# Designing a minibinder against an Actinomycetes adhesin

Target, an Actinomycetes adhesin (possibly a single domain): MGWLTSATDGCQRAVRAVSAPAVIVSESPRNTDRTGPQAYGNPGSIAVTVRVAAGSRVEGKAAAADFRGTGRLGDVVFETAQGPIDLDAAASARLSVAAGDVTVGRLTGAAEISTAKGDIRITEAVRGAVVLRTQAGTISVGAAPGVSAVLNAGTAYGRVDNRLKNDGSAGLDIHATTQHGDIVAHSL

Starting binder: DDDDVVEIEFTYQGPGRTTTLFLFLPEDEEVDAEIEFGNYEIRIRLDDGRLRLEIFFNPDRLRRRRQ

Co-folded model of the target and the binder:
Amino acid sequence: MGWLTSATDGCQRAVRAVSAPAVIVSESPRNTDRTGPQAYGNPGSIAVTVRVAAGSRVEGKAAAADFRGTGRLGDVVFETAQGPIDLDAAASARLSVAAGDVTVGRLTGAAEISTAKGDIRITEAVRGAVVLRTQAGTISVGAAPGVSAVLNAGTAYGRVDNRLKNDGSAGLDIHATTQHGDIVAHSL
Amino acid sequence: DDDDVVEIEFTYQGPGRTTTLFLFLPEDEEVDAEIEFGNYEIRIRLDDGRLRLEIFFNPDRLRRRRQ
Repeated sequence: MGWLTSATDGCQRAVRAVSAPAVIVSESPRNTDRTGPQAYGNPGSIAVTVRVAAGSRVEGKAAAADFRGTGRLGDVVFETAQGPIDLDAAASARLSVAAGDVTVGRLTGAAEISTAKGDIRITEAVRGAVVLRTQAGTISVGAAPGVSAVLNAGTAYGRVDNRLKNDGSAGLDIHATTQHGDIVAHSL
Repeated sequence: DDDDVVEIEFTYQGPGRTTTLFLFLPEDEEVDAEIEFGNYEIRIRLDDGRLRLEIFFNPDRLRRRRQ
């Protein structure tokens, strides 16, 4: 009992703040796809949107949530069983997914990213130790323009294609492992 | 500067329609809140520029909630 059933009520505030002002919750209709399975008693999907200052640090944990970060984040720690995770930019990242792809557009520092089933893609890595692991999927990493990088990679069933520029004084160390899939690294 | 604001979205996948909850957090204050919406429980904490967020789905909420 205790269902919220009225669209005219729109937003139900059930917030308990211990030491801070109340969080204002606004419910908005989401653009819906025409099709979606409907079954009696299903709770539906929820999207939680938070706006924070650029450079904010984020720590998150969810059992099965997609994580989308738009803009420039600081240190990001996120754990979910089911992704994907898609970040525009992060200063550092520690991301763990059991099933789903992980994409980071620009990564300016260190990272440890793992998925068991899914691809890992970093469009532009800049510096630091970048550790990428999947069991079943492809790993793709681009090094930022002008960055000297080293790749230590291994796959049991797949190929490693290393096209990174390395002048012997690498500031970017990439360690990438998969069991079933390819590893591709290249300089931008 | 509004260009210094980024947006973070967590989507819990399920059948049917998606409800979006926009959380408006005060800039200069700590936040420690629990939000209940249907079978979802959202714990959110903002402290010293760090956002912590946990989303739980509890299918047993049709029984009496404990705590």

The structures here are computed rather than measured, so read every effect on binding as a prediction.

## The paired strands and their hydrophobic contacts

The first candidate is p.Val6Gln + p.Asp32Ile. Val6, in binder strand 1, pairs its backbone with target Val52 and nestles against that residue, Ala54 and the Thr70–Leu73 stretch. Asp32, in strand 3, pairs with target Val18. The calculation strongly disfavors the combination, and no reliable bound arrangement emerges. Burying a polar amide among largely nonpolar neighbors is a plausible cause, but either mutation could be responsible.

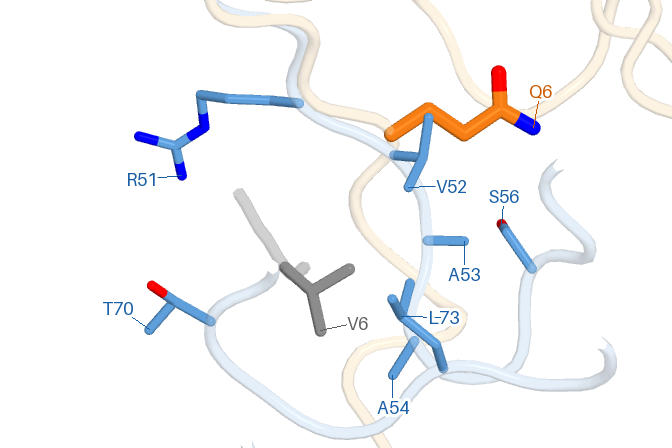
The p.Val6Gln site near target Val52, Ala54 and Leu73, with the variant overlaid on the earlier pose, the old side chain gray, the new one orange and target residues blue. Each close-up shows one of several predicted models, with close polar atoms joined by dashes; a bond that most other predictions lack is treated as absent in the text.

Next comes p.Phe24Gln. Phe24, in binder strand 2, meets target Ile24 through both backbone hydrogen bonding and packing. The candidate ranks about level with the starting design, which remains the incumbent. Glutamine preserves both interactions, suggesting that the aromatic ring is dispensable.

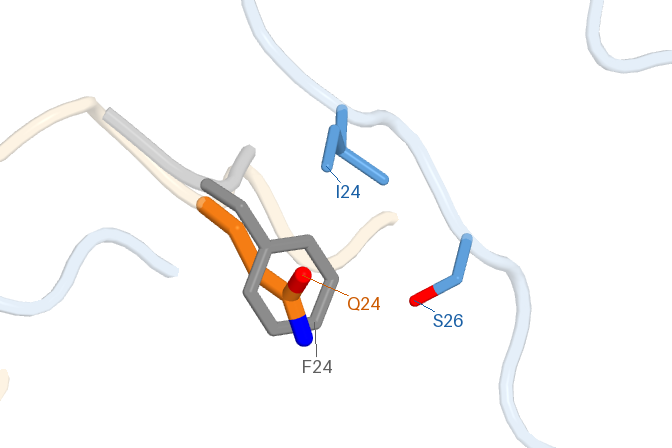
The p.Phe24Gln site beside target Ile24 and Ser26.

With p.Ile42Leu, the change falls on a strand 4 residue resting against target Val48. It ranks worse. Leucine still reaches Val48, but binder Leu21 loses target Val25 and binder Gln13 stops packing on target Asp66. Moving the side-chain branch may disturb neighboring packing, and leucine is generally less suited to strands than isoleucine.

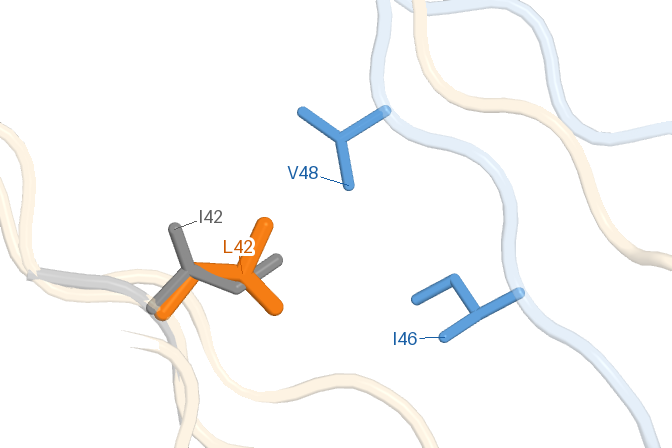
The p.Ile42Leu site with target Ile46 and Val48, the old binder overlaid on the new pose.

In p.Leu21Val + p.Leu51Asp, both original leucines make hydrophobic contacts: Leu21 in strand 2 with target Val25 and Ile46, and Leu51 in strand 5 with target Val50 and Val52. The pair is predicted to destabilize the complex. The binder shifts, neither replacement retains that packing, and binder Leu23 loses target Val48 and Val50. Shortening one side chain and charging the other could each spoil the fit.

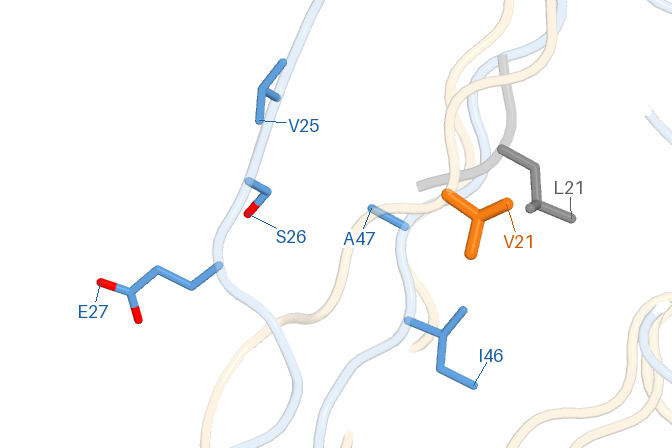
The p.Leu21Val site near target Val25, Ile46 and Ala47.

## Polar contacts along the flanks

Binder Glu36, in strand 3, hydrogen-bonds to target Ala14 through the backbone, and p.Glu36Lys reverses its charge. The ranking is essentially unchanged, so the incumbent stays. Lysine makes no persistent target contact, which suggests that this end of the strand contributes little.

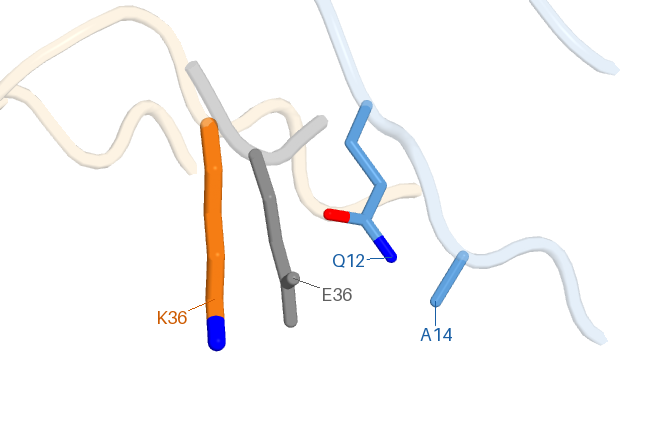
The p.Glu36Lys site with target Gln12 and Ala14.

The candidate p.Arg52Leu + p.Leu62Phe changes a strand 5 arginine that forms a salt bridge with target Glu59, plus a helix residue with no lasting target contact. The calculation disfavors it. Leu52 still lies against Glu59 but cannot complement its charge, and the salt bridge from binder Asp48 to target Arg57 also disappears. Lost charge pairing is a reasonable explanation, although Phe62, which stays clear of the target, could affect the binder's own fold.

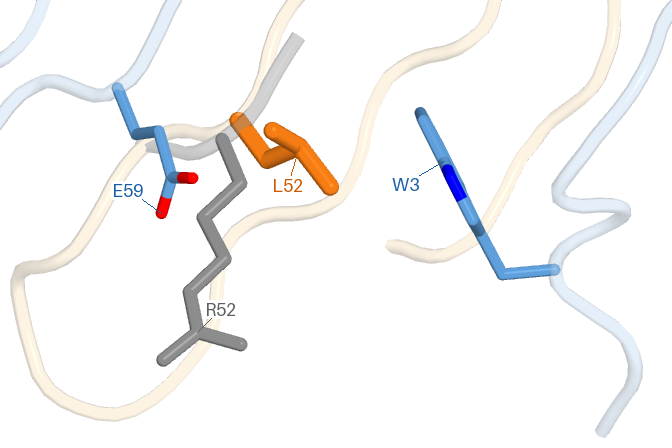
The p.Arg52Leu site with target Trp3 and Glu59.

Then p.Asp32Tyr revisits, on its own, the binder residue paired with target Val18. It ranks below the incumbent. Tyrosine keeps the pairing, packs against Val18 and adds a backbone hydrogen bond to target Ser19, while binder Leu21 loses target Val25. The contacts do not clearly explain the result, but they show that extra local contact need not improve a design.

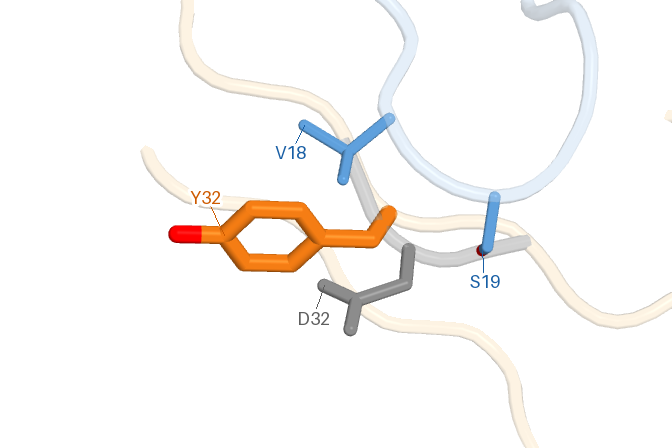
The p.Asp32Tyr site beside target Val18 and Ser19.

The mutation p.Phe57Arg replaces a binder strand 5 residue that has no regular contact with the target. It is favored by the calculation and becomes the incumbent. The new arginine only grazes target Gly44. Elsewhere, binder Tyr12 gains packing on target Ala62 and Ala63, and binder Glu30 pairs with target Ser19, although binder Gly14 loses its bond to target Ser45. The benefit may therefore be indirect, through a small resettling of the interface.

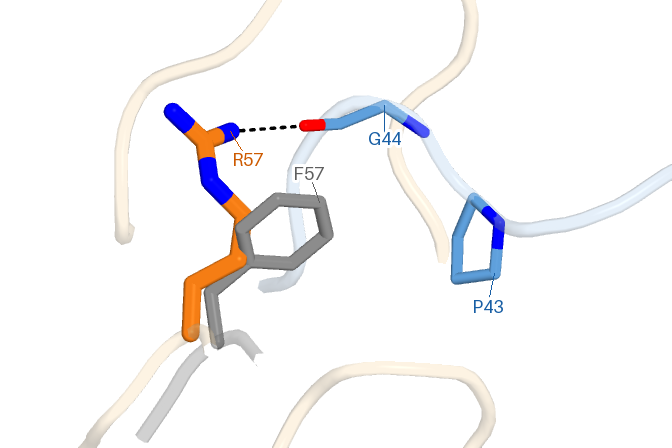
The p.Phe57Arg site near target Pro43 and Gly44.

On that background comes p.Glu29Gln + p.Tyr40Phe. Binder loop residue Glu29 hydrogen-bonds to target Ser19, while Tyr40 in strand 4 packs on target Pro43 and Ile46 and bonds to the Gly44 backbone. The calculation shows no clear preference, and neither mutation is kept. Gln29 now touches target Trp3, and Phe40 packs on target Ser45 and Ile46. Both hydrogen bonds appear expendable, perhaps because new packing compensates.

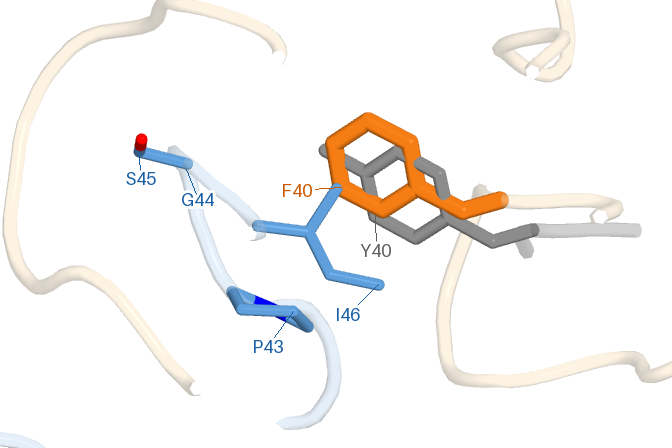
The p.Tyr40Phe site alongside target Pro43, Gly44, Ser45 and Ile46.

## Strands 1 and 2 and the amino terminus

In p.Phe22Asn + p.Glu29Gln, the same loop change accompanies replacement of binder Phe22, which pairs with target Ile24 and rests on target Thr49. This candidate ranks worse. Asn22 hydrogen-bonds to target Ser26, Ser28 and Thr49, while Gln29 merely brushes target Pro21. Since Gln29 was tolerated in the previous pair, suspicion leans toward Asn22, whose polar bonds may not repay the loss of a broad ring.

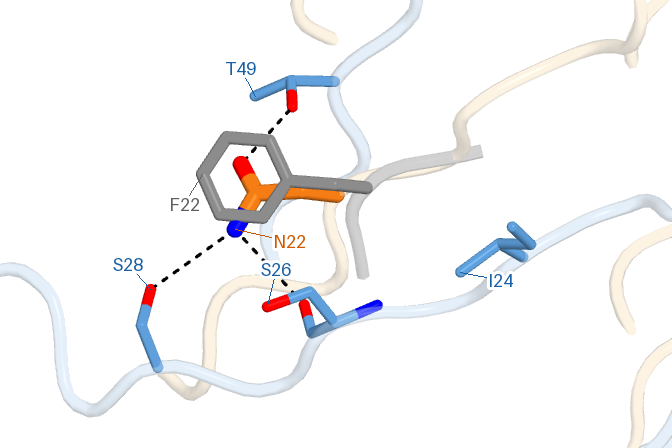
The p.Phe22Asn site among target Ile24, Ser26, Ser28 and Thr49.

Both halves of p.Glu7Asp + p.Glu9Phe lie in binder strand 1. Glu7 packs on target Thr49 and pairs with Thr70, while Glu9 packs on target Ala47, hydrogen-bonds to Thr49 and pairs with Arg68. The result is a large predicted destabilization. Asp7 gains a salt bridge with target Arg51, and Phe9 lies against target Thr49, Arg68 and Thr70, but the hydrogen bond to Thr49 is gone. Aspartate's poor strand propensity or a ring in polar surroundings might outweigh the gains.

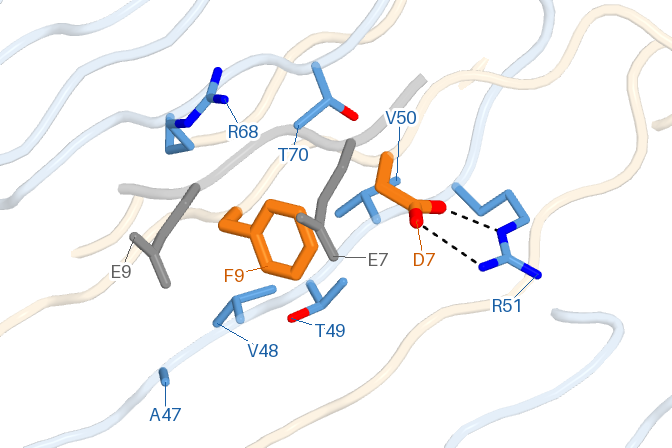
The p.Glu7Asp + p.Glu9Phe sites near target Thr49, Arg51, Arg68 and Thr70.

The pair p.Phe10Leu + p.Leu21Met alters binder Phe10, which packs against target Phe67 and Phe78, and binder Leu21, which packs against target Val25 and Ile46. It ranks far worse. Leu10 touches target Val48 instead, Met21 has no stable contact, and the binder moves so that strand 1 takes different backbone partners. Both replacements are hydrophobic, so shape probably matters for holding the strands in register.

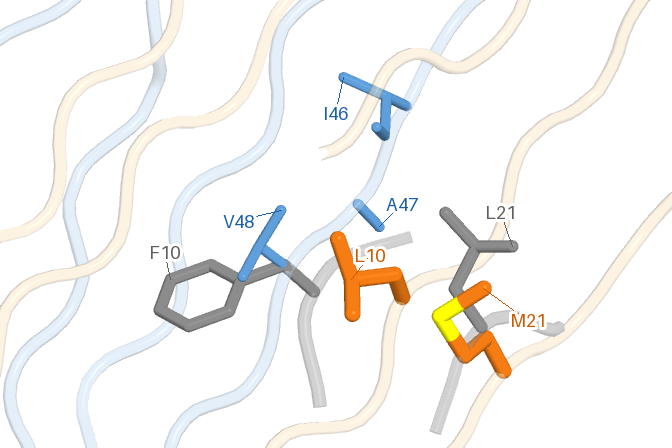
The p.Phe10Leu + p.Leu21Met sites with target Ile46, Ala47 and Val48, the old binder overlaid on the new pose.

At the binder's amino terminus, p.Asp1Leu + p.Val5Glu changes Asp1, which has no settled partner, and Val5, which leans on target Arg51. The pair is predicted to stabilize the complex and joins p.Phe57Arg in the incumbent. Leu1 packs on target Arg51 and Thr70, while Glu5 only skims target Arg51–Ala54. Leucine may usefully cover the nonpolar parts of those side chains, and glutamate may suit the nearby positive charge, but their contributions cannot be separated.

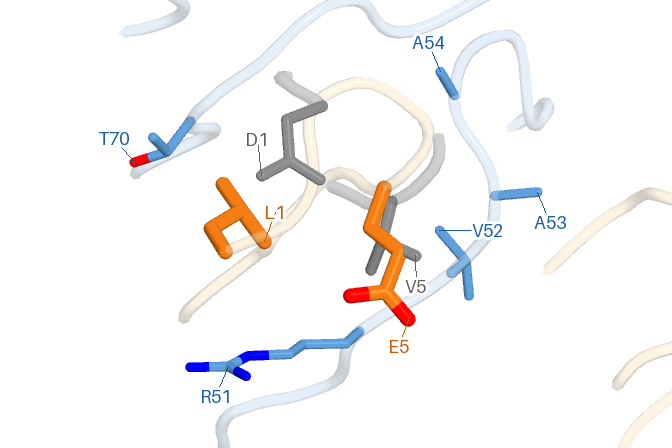
The p.Asp1Leu + p.Val5Glu sites near target Arg51, Ala54 and Thr70.

With p.Phe10Met + p.Phe22Tyr, two binder rings change. Phe10 now contacts target Gly60, Phe67 and Phe78, and Phe22 still rests on target Thr49. The candidate ranks better, and both mutations are carried forward. Met10 retains Phe67 and Phe78, while Tyr22 keeps Thr49 and both pairs with and packs on target Ser26. Binder Gln13 also gains contacts with target Ala64 and Gly83. Flexible methionine may fit where branched leucine did not, and tyrosine preserves the ring that asparagine lacked, though neither is tested alone.

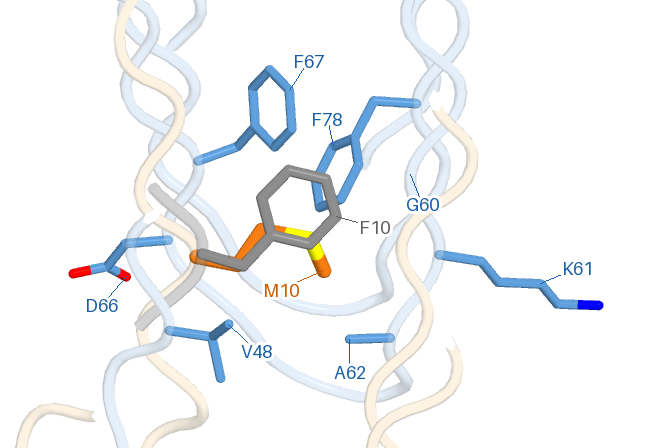
The p.Phe10Met site near target Val48, Phe67 and Phe78.

## The loop after strand 1, and strands 2 and 5

Next is p.Gln13Met + p.Leu51Gln. Binder Gln13 hydrogen-bonds to target Asp66 and the Gly83 backbone, while binder Leu51 packs on target Val52 and Val58. The calculation heavily disfavors this candidate and finds no trustworthy pose. Methionine cannot reproduce the amide's hydrogen bonds, and glutamine brings polarity to a hydrophobic patch. The latter echoes Asp51, although both changes at that position came with another mutation.

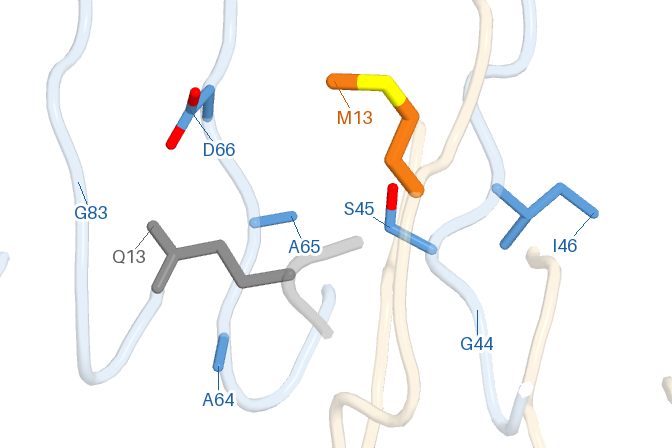
The p.Gln13Met site near target Ala64, Asp66 and Gly83, with the variant overlaid on the earlier pose.

In p.Thr19Leu + p.Arg52His, binder Thr19 starts out paired through its backbone with target Ser45 and Ala47, and binder Arg52 forms its salt bridge with target Glu59. The candidate ranks far below the incumbent. Leu19 keeps the pairing and adds packing on target Glu27 and Pro43. His52 offers Glu59 a hydrogen bond in place of the salt bridge, and binder Glu9 loses its bond to target Thr49. Lost charge pairing would fit the Leu52 result, but replacing a strand-friendly threonine could also be costly.

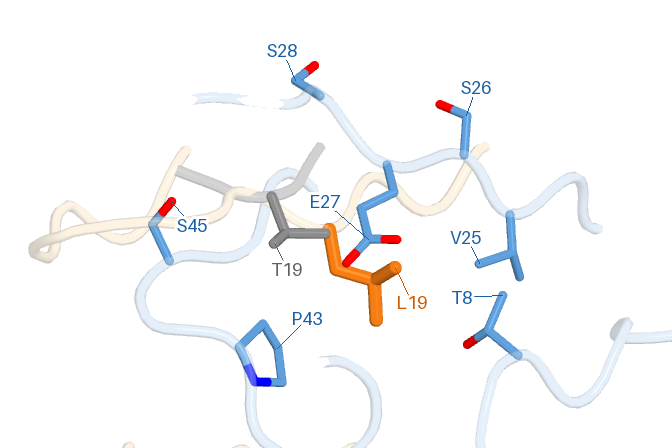
The p.Thr19Leu site near target Glu27, Pro43 and Ser45.

## The whole interface

The best design carries p.Asp1Leu + p.Val5Glu + p.Phe10Met + p.Phe22Tyr + p.Phe57Arg. It ranks far better than the start, with a confidently predicted interface.

Its sequence is: LDDDEVEIEMTYQGPGRTTTLYLFLPEDEEVDAEIEFGNYEIRIRLDDGRLRLEIFRNPDRLRRRRQ

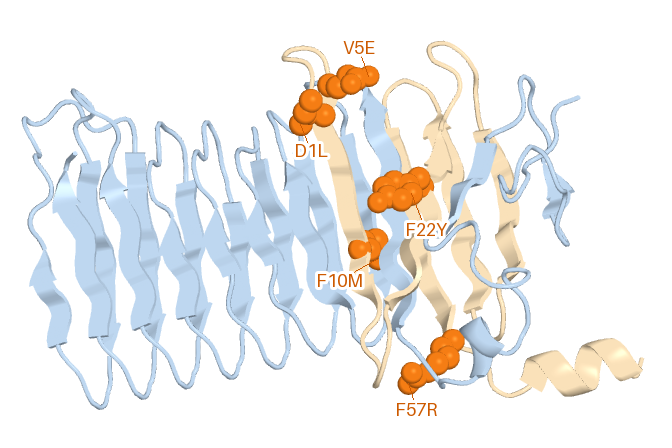
The final complex, with the target pale blue, the binder pale orange and side chains that differ from the start shown as orange spheres.

The predictions favor a binder that pairs its strands with the target's and packs hydrophobic side chains between them. Binder strands 1 and 2 flank the target strand around Ile46–Val50, while binder strand 5 pairs with target Arg57–Lys61. The favored packing uses binder Val6 by target Val52 and Leu73, Met10 by target Phe67 and Phe78, Leu21 by target Val25 and Ile46, Ile42 by target Val48, and Leu51 by target Val52 and Val58. Binder Ile8 and Leu23 also contribute contacts but were never varied.

Around that core, the calculations favor an aromatic ring at binder position 22 and polar partners for polar groups: binder Glu9 for target Thr49, Gln13 for target Asp66, and Arg52 for target Glu59. They also favor Leu1 with Glu5, and arginine at binder position 57, while positions 24 and 36 appear tolerant.

The predictions argue against polar residues at binder positions 6 and 51, reshaping the side chains at 21 and 42, bulky hydrophobic residues at 32, and removing the positive charge at 52. Much of this evidence comes from paired mutations, so the preferences at individual positions remain inferences.